Scientist: The target is CcmA, a Treponema integral membrane protein involved in cell shape determination, or possibly one domain of it: MAFKIDDISINTIIGGGSAIQGNIKVNGFVRVDGDIDGNLDTDGNIIIGENARIRGNVNAKAIIVGGIILGDVFANESVKLLSKAAVVGDIVTHKVQIDDNALFHGNCIAVKDDEEYTRLSSEFLQSKAIKQKAAL

The starting binder is a nanobody, numbered sequentially along its chain: QVQLQESGGGLVQAGGSLRLSCAASGSNIDDLSIGWYRQAPGKEREQVAGIITEEFTGYADSVKGRFTISRDNDTVYLQMNSLKPEDTAVYYCAARPSLSDYGSDTDPYWGQGTQVTVSS

Where does it sit?

Colleague: It covers target strands bearing the nonpolar I47, A62 and I64, the loop from F3 to I8, and charged residues including R31, D33 and E50. All structures and binding outcomes here are computed estimates, untested by experiment.

Scientist: The first variant is F56W with Y102R. Binder F56, in CDR2, lies against target F29, I47 and I64, among others. Y102, in CDR3, touches target I10 and I13 and hydrogen bonds to D7 and D33.

Colleague: Predicted binding is far weaker, and no reliable binding arrangement emerges. Extra bulk or a charge beside nonpolar residues could be responsible.

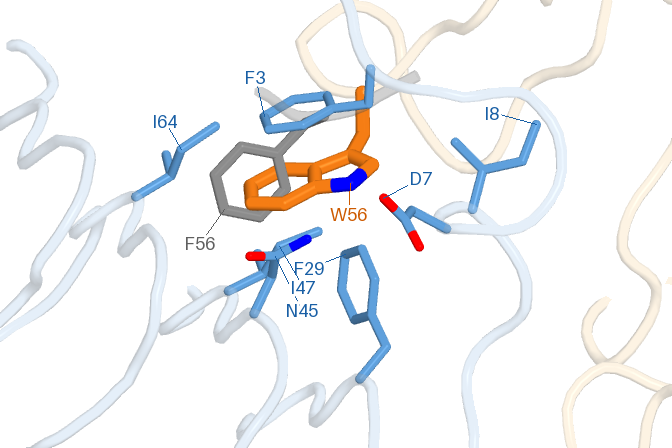
F56W near target F29, I47 and I64, with the old side chain gray, the new one orange and target residues blue. Only one of the repeated predictions is pictured each time, with dashes for its possible hydrogen bonds; only those that persist from model to model count as bonds in the text.

Scientist: What about D30E with Y102N? Binder D30, in CDR1, is near the similarly charged target D99, and Y102 rests on the target's isoleucines.

Colleague: Predicted affinity falls. E30 makes a backbone hydrogen bond with target K80, but N102 only grazes target R31 and D33. Losing the ring's packing is a plausible cause.

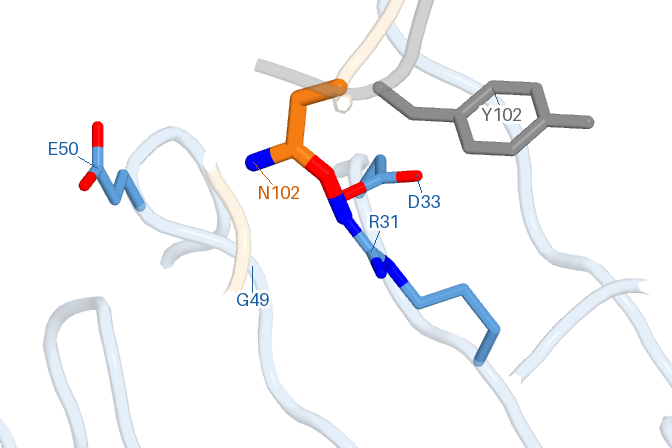
Y102N near target R31, D33 and E50, with the old binder overlaid on the new pose.

Scientist: And F56D with S100D? F56 covers the nonpolar patch, and binder S100 has a backbone hydrogen bond with target R31.

Colleague: This is predicted to bind far worse, with no dependable pose. Burying a carboxylate against isoleucines is probably costly, though D100 may contribute.

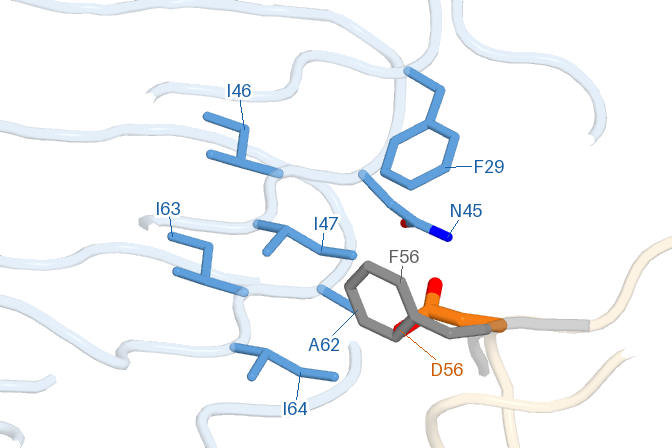
F56D near target F29, I47 and I64, with the variant overlaid on the earlier pose.

Scientist: Next come R96K and S104E in CDR3. R96 leans on target K4, another positive residue, and S104 has a backbone hydrogen bond with it.

Colleague: Predicted affinity is essentially unchanged, so the start remains the working design. K96 touches target F3 and E104 has no lasting contact, suggesting that the old K4 contacts matter little here.

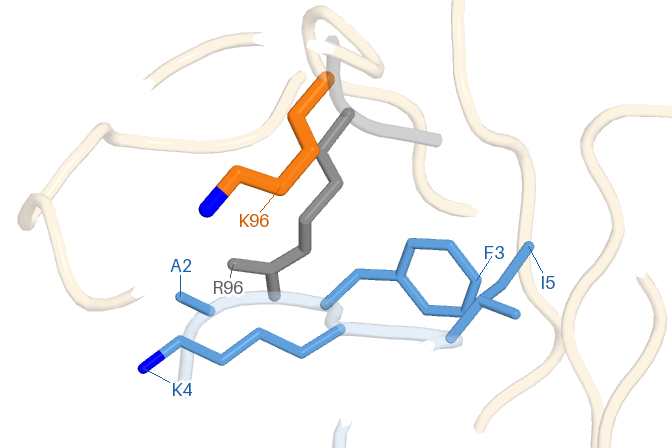
R96K beside target F3, K4 and I5.

Scientist: How about T53V with S98A? Binder T53, in CDR2, skims target I64 and K80, while S98 has a backbone hydrogen bond with target R31.

Colleague: Predicted binding is far stronger, and this becomes the working design. V53 packs against target K80 and L82 and forms a backbone hydrogen bond with K80. A98 keeps the R31 bond. Shedding hydroxyls may ease burial, but neither substitution can be credited alone.

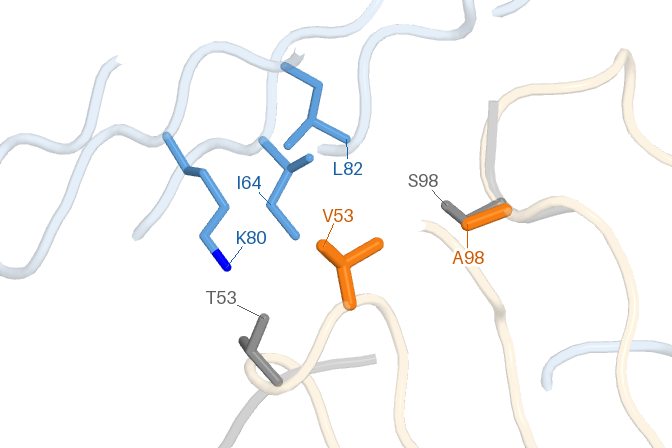
T53V and S98A, with target I64, K80 and L82 and the old binder overlaid on the new pose.

Scientist: Suppose V53T is paired with A98F, starting from those contacts with target K80, L82 and R31?

Colleague: Predicted affinity holds about level, and the working design stays. The pose shifts, and F98 reaches target I47, I64 and L82 while T53 makes only slight contact. The new packing may offset losses there and at the target's I5 to I8 stretch.

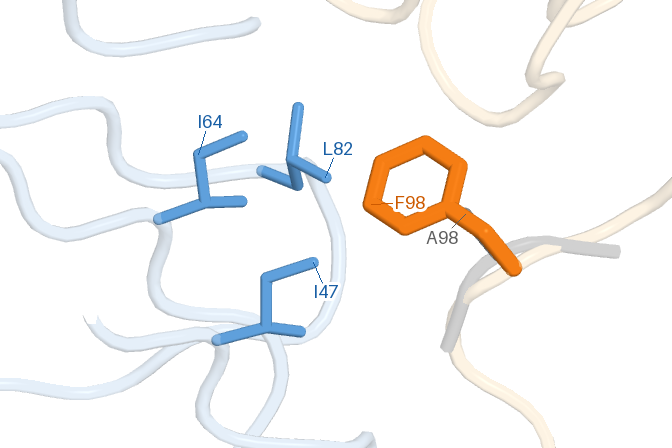
A98F beside target I47, I64 and L82.

Scientist: What do S100K and G103Y do? These CDR3 residues have backbone hydrogen bonds with target R31 and K4, respectively.

Colleague: Predicted affinity rises, and both are carried forward. K100 keeps the R31 bond and adds a salt bridge with target E50, while Y103 lies against target K4 and I13. Charge pairing and added burial could both help.

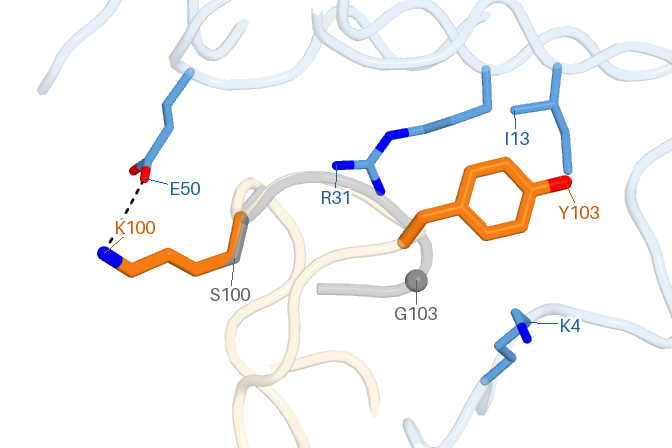
S100K and G103Y with target K4, I13, R31 and E50.

Scientist: Then S33D with Y102D? Binder S33, in CDR1, hydrogen bonds to target D6. Y102 packs against target K4, D6, I10 and I13.

Colleague: The variant scores far below the working design. The pose moves, the binder's new D33 scarcely reaches target F3, and D102 sits near the target's own D33. Acids probably suit this aspartate-rich surface poorly, and the ring's packing is gone.

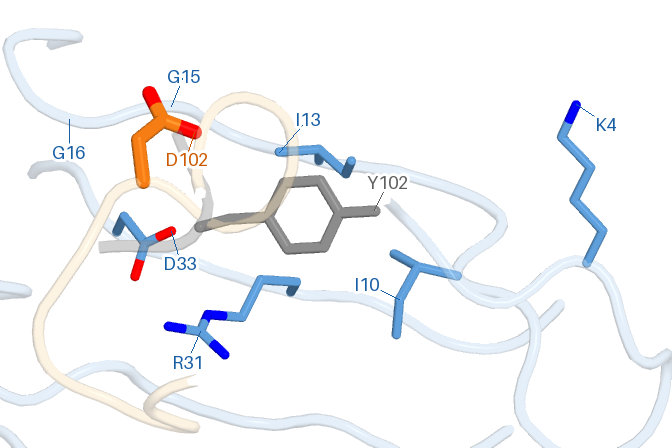
Y102D among target I10, I13, R31 and D33.

Scientist: And I34Y with Y103E? Binder I34 brushes target I5, and Y103 covers target K4 and I13.

Colleague: Predicted binding is weaker. Y34 only grazes target F3, and E103 finds no stable partner. A possible attraction to K4 apparently cannot replace the ring's packing, although Y34 may also cost something.

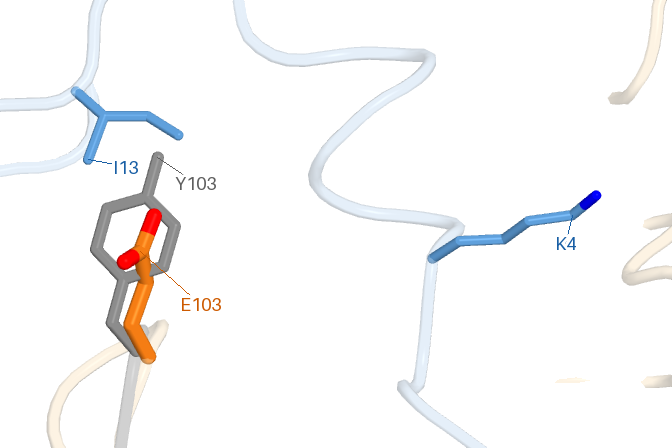
Y103E near target K4 and I13.

Scientist: What of I52M with Y103I? Binder I52, in CDR2, touches target D6, F29 and I47, and Y103 spans target K4 and I13.

Colleague: Predicted affinity is much lower. M52 keeps target F29 and I47 and reaches D7 and I10, while I103 retains only I13. Binder V53 loses its bond with target K80. Shape may matter beyond nonpolar character, but the contacts don't fully explain so large a drop.

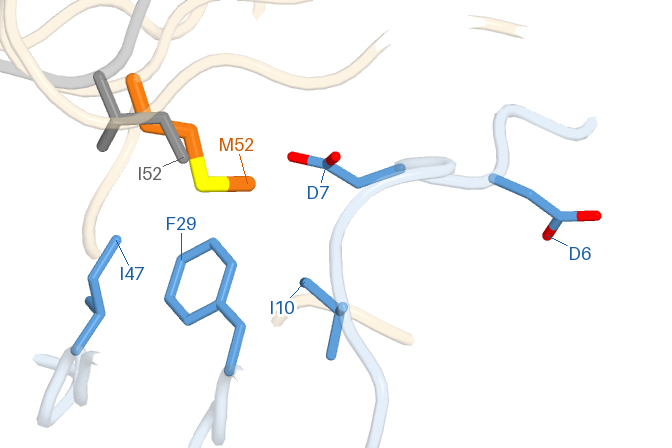
I52M among target D6, D7, I10, F29 and I47.

Scientist: Now Y59I and A94W. Binder Y59 lightly touches target I8, and A94, at the base of CDR3, meets target F3.

Colleague: That pair is predicted to bind worse. I59 stays marginal and W94 packs against target I5 instead of F3. The large ring may displace the binder a little, since CDR2 loses contacts with target I63 and I64.

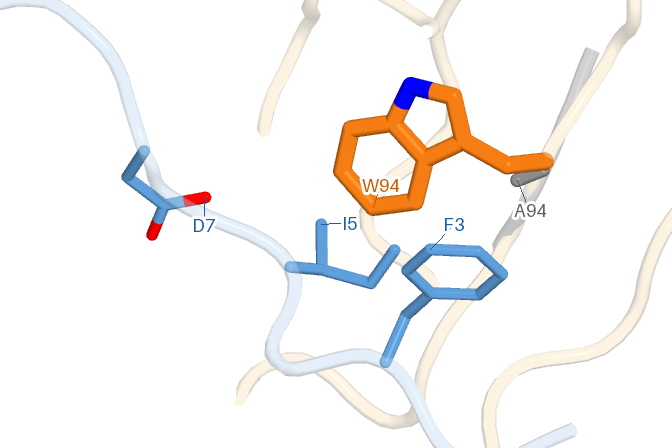
A94W near target F3, I5 and D7.

Scientist: What happens with F56W and Y103G? F56 still occupies the patch around target I47, and Y103 lies on target K4 and I13.

Colleague: Predicted affinity falls sharply. W56 keeps the patch contacts and adds target I46, but G103 has no persistent contact. Losing the tyrosine is the visible cost, though contacts alone don't show that tryptophan fits well.

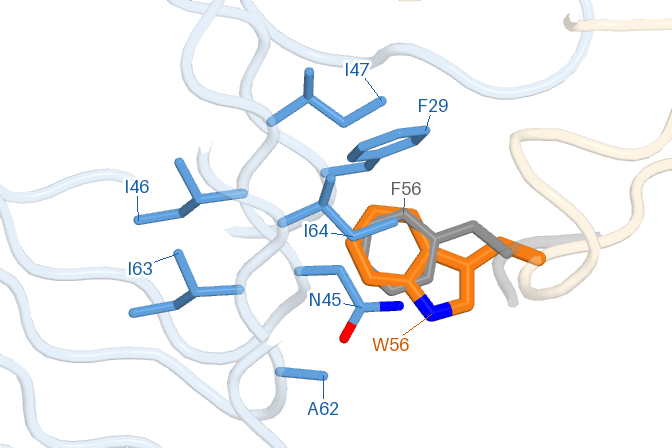
F56W against target F29, I46, I47 and I64.

Scientist: And F56M with D101S? Besides F56 on its patch, this changes binder D101, which hydrogen bonds to target N51 and presses against the acidic target D33.

Colleague: Predicted binding is weaker. M56 touches the same residues, while S101 removes the like-charge pairing but loses the N51 bond. That bond, or the fit of a flat, rigid ring, may be what is missing.

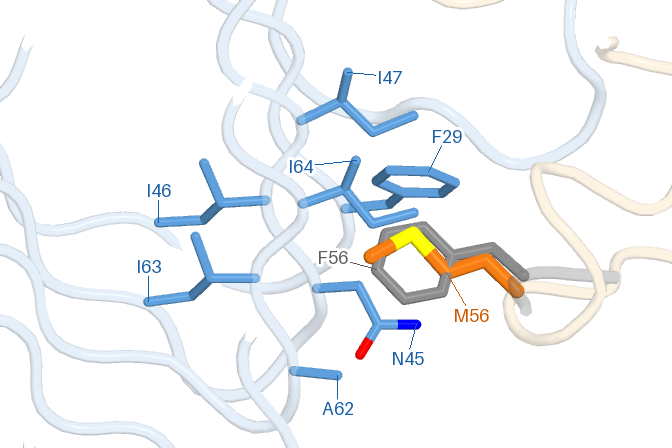
F56M against target F29, I47, A62 and I64.

Scientist: What about G35S and G58N? Binder G35 just reaches target I5, and G58 skims target I8 and S9.

Colleague: Predicted affinity is much the same, so neither is kept. S35 remains peripheral, and N58 packs against target I8 and S9. Binder Q47 loses a hydrogen bond to target I5, perhaps canceling any gain.

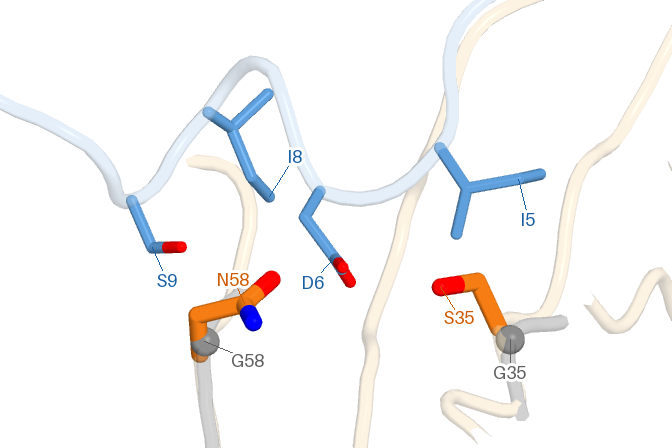
G58N and G35S beside target I5, D6, I8 and S9.

Scientist: Next are E55P and K100S. Binder E55, in CDR2, touches target I64 and forms a salt bridge with K80. K100 pairs with target E50.

Colleague: This scores below the working design. The pose shifts, P55 touches target A62, and S100 keeps just the backbone bond with target R31. Losing the salt bridges is a likely reason, and proline may also constrain the loop.

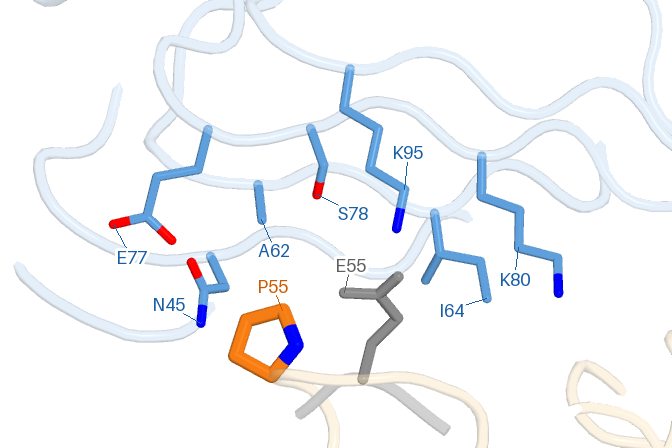
E55P near target A62, I64, K80 and K95.

Scientist: How do G50Y and V53T fare? Binder G50, in CDR2, hardly touches target I8. V53 packs against target I64 and L82 and bonds with K80.

Colleague: Predicted affinity is higher, making this the working design. Y50 lies across target I5, D6 and I8, while T53 again makes little contact. The ring probably fills space that glycine leaves empty, although its effect isn't isolated.

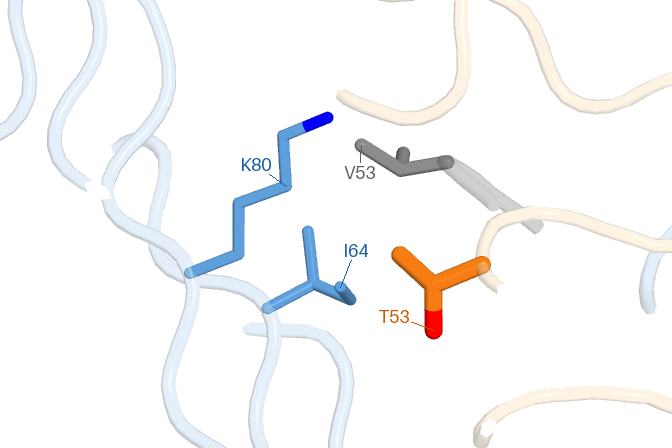
V53T near target I64 and K80, with the old binder overlaid on the new pose.

Scientist: And I34M with T57I? Binder I34 brushes target I5, and T57 has no regular partner.

Colleague: The variant is predicted to bind worse. M34 has no lasting contact, and I57 only grazes target S9. The effect may be indirect, as binder S33 loses its hold on target D6.

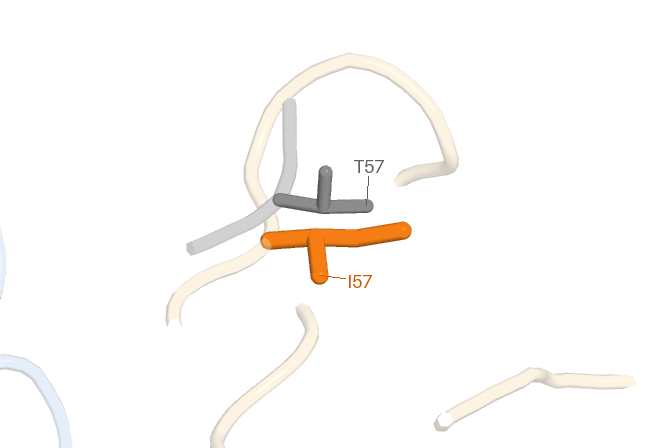
T57I, with no target residue close enough to be drawn.

Scientist: What about E55G with R96G? Binder E55 now forms a salt bridge with target K95. R96 forms one with target D6 and packs against K4 and I5.

Colleague: Predicted binding is far weaker. G55 merely skims target N45, A62 and E77, and G96 skims target I5. Both salt bridges vanish, and the glycines may loosen their loops.

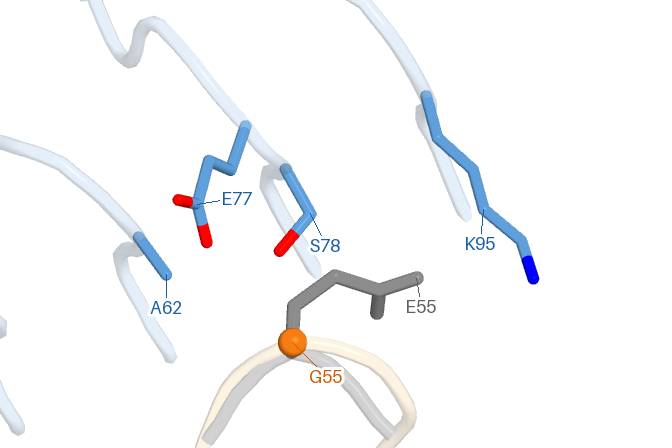
E55G near target A62, E77, S78 and K95.

Scientist: Which design is best overall?

Colleague: The one carrying G50Y, S98A, S100K and G103Y, with threonine restored at 53. Its modeled interface is confident, and it is predicted to bind far better than the start: QVQLQESGGGLVQAGGSLRLSCAASGSNIDDLSIGWYRQAPGKEREQVAYIITEEFTGYADSVKGRFTISRDNDTVYLQMNSLKPEDTAVYYCAARPALKDYYSDTDPYWGQGTQVTVSS

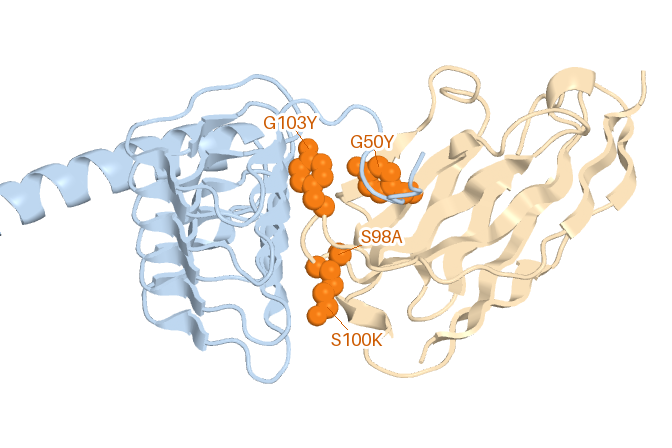
The final complex, with the target pale blue, the binder pale orange and side chains that differ from the start as orange spheres.

Scientist: So what does this target want from a binder?

Colleague: Substitutions come in pairs, so individual roles are inferences. The predictions favor aromatic rings on nonpolar surfaces: binder F56 on target F29, I47 and I64, Y102 and Y103 around target I13, and Y50 along target I5 to I8. Binder framework residues Y37, Q47 and W110 also hold the target's F3 to I8 loop.

They favor complementary charges too, with binder E55 at target K95, R96 at target D6 and K100 at target E50. The binder's 98 to 100 stretch makes backbone hydrogen bonds with target R31, and alanine suits 98. Position 53 accommodates threonine or valine.

They argue against acids at binder 56, 102 or 103, against giving up those rings or salt bridges, and against great bulk at 94. Even nonpolar replacements at 52, 56 and 103 appear only in variants with weaker predicted binding, so shape seems to matter as much as chemistry.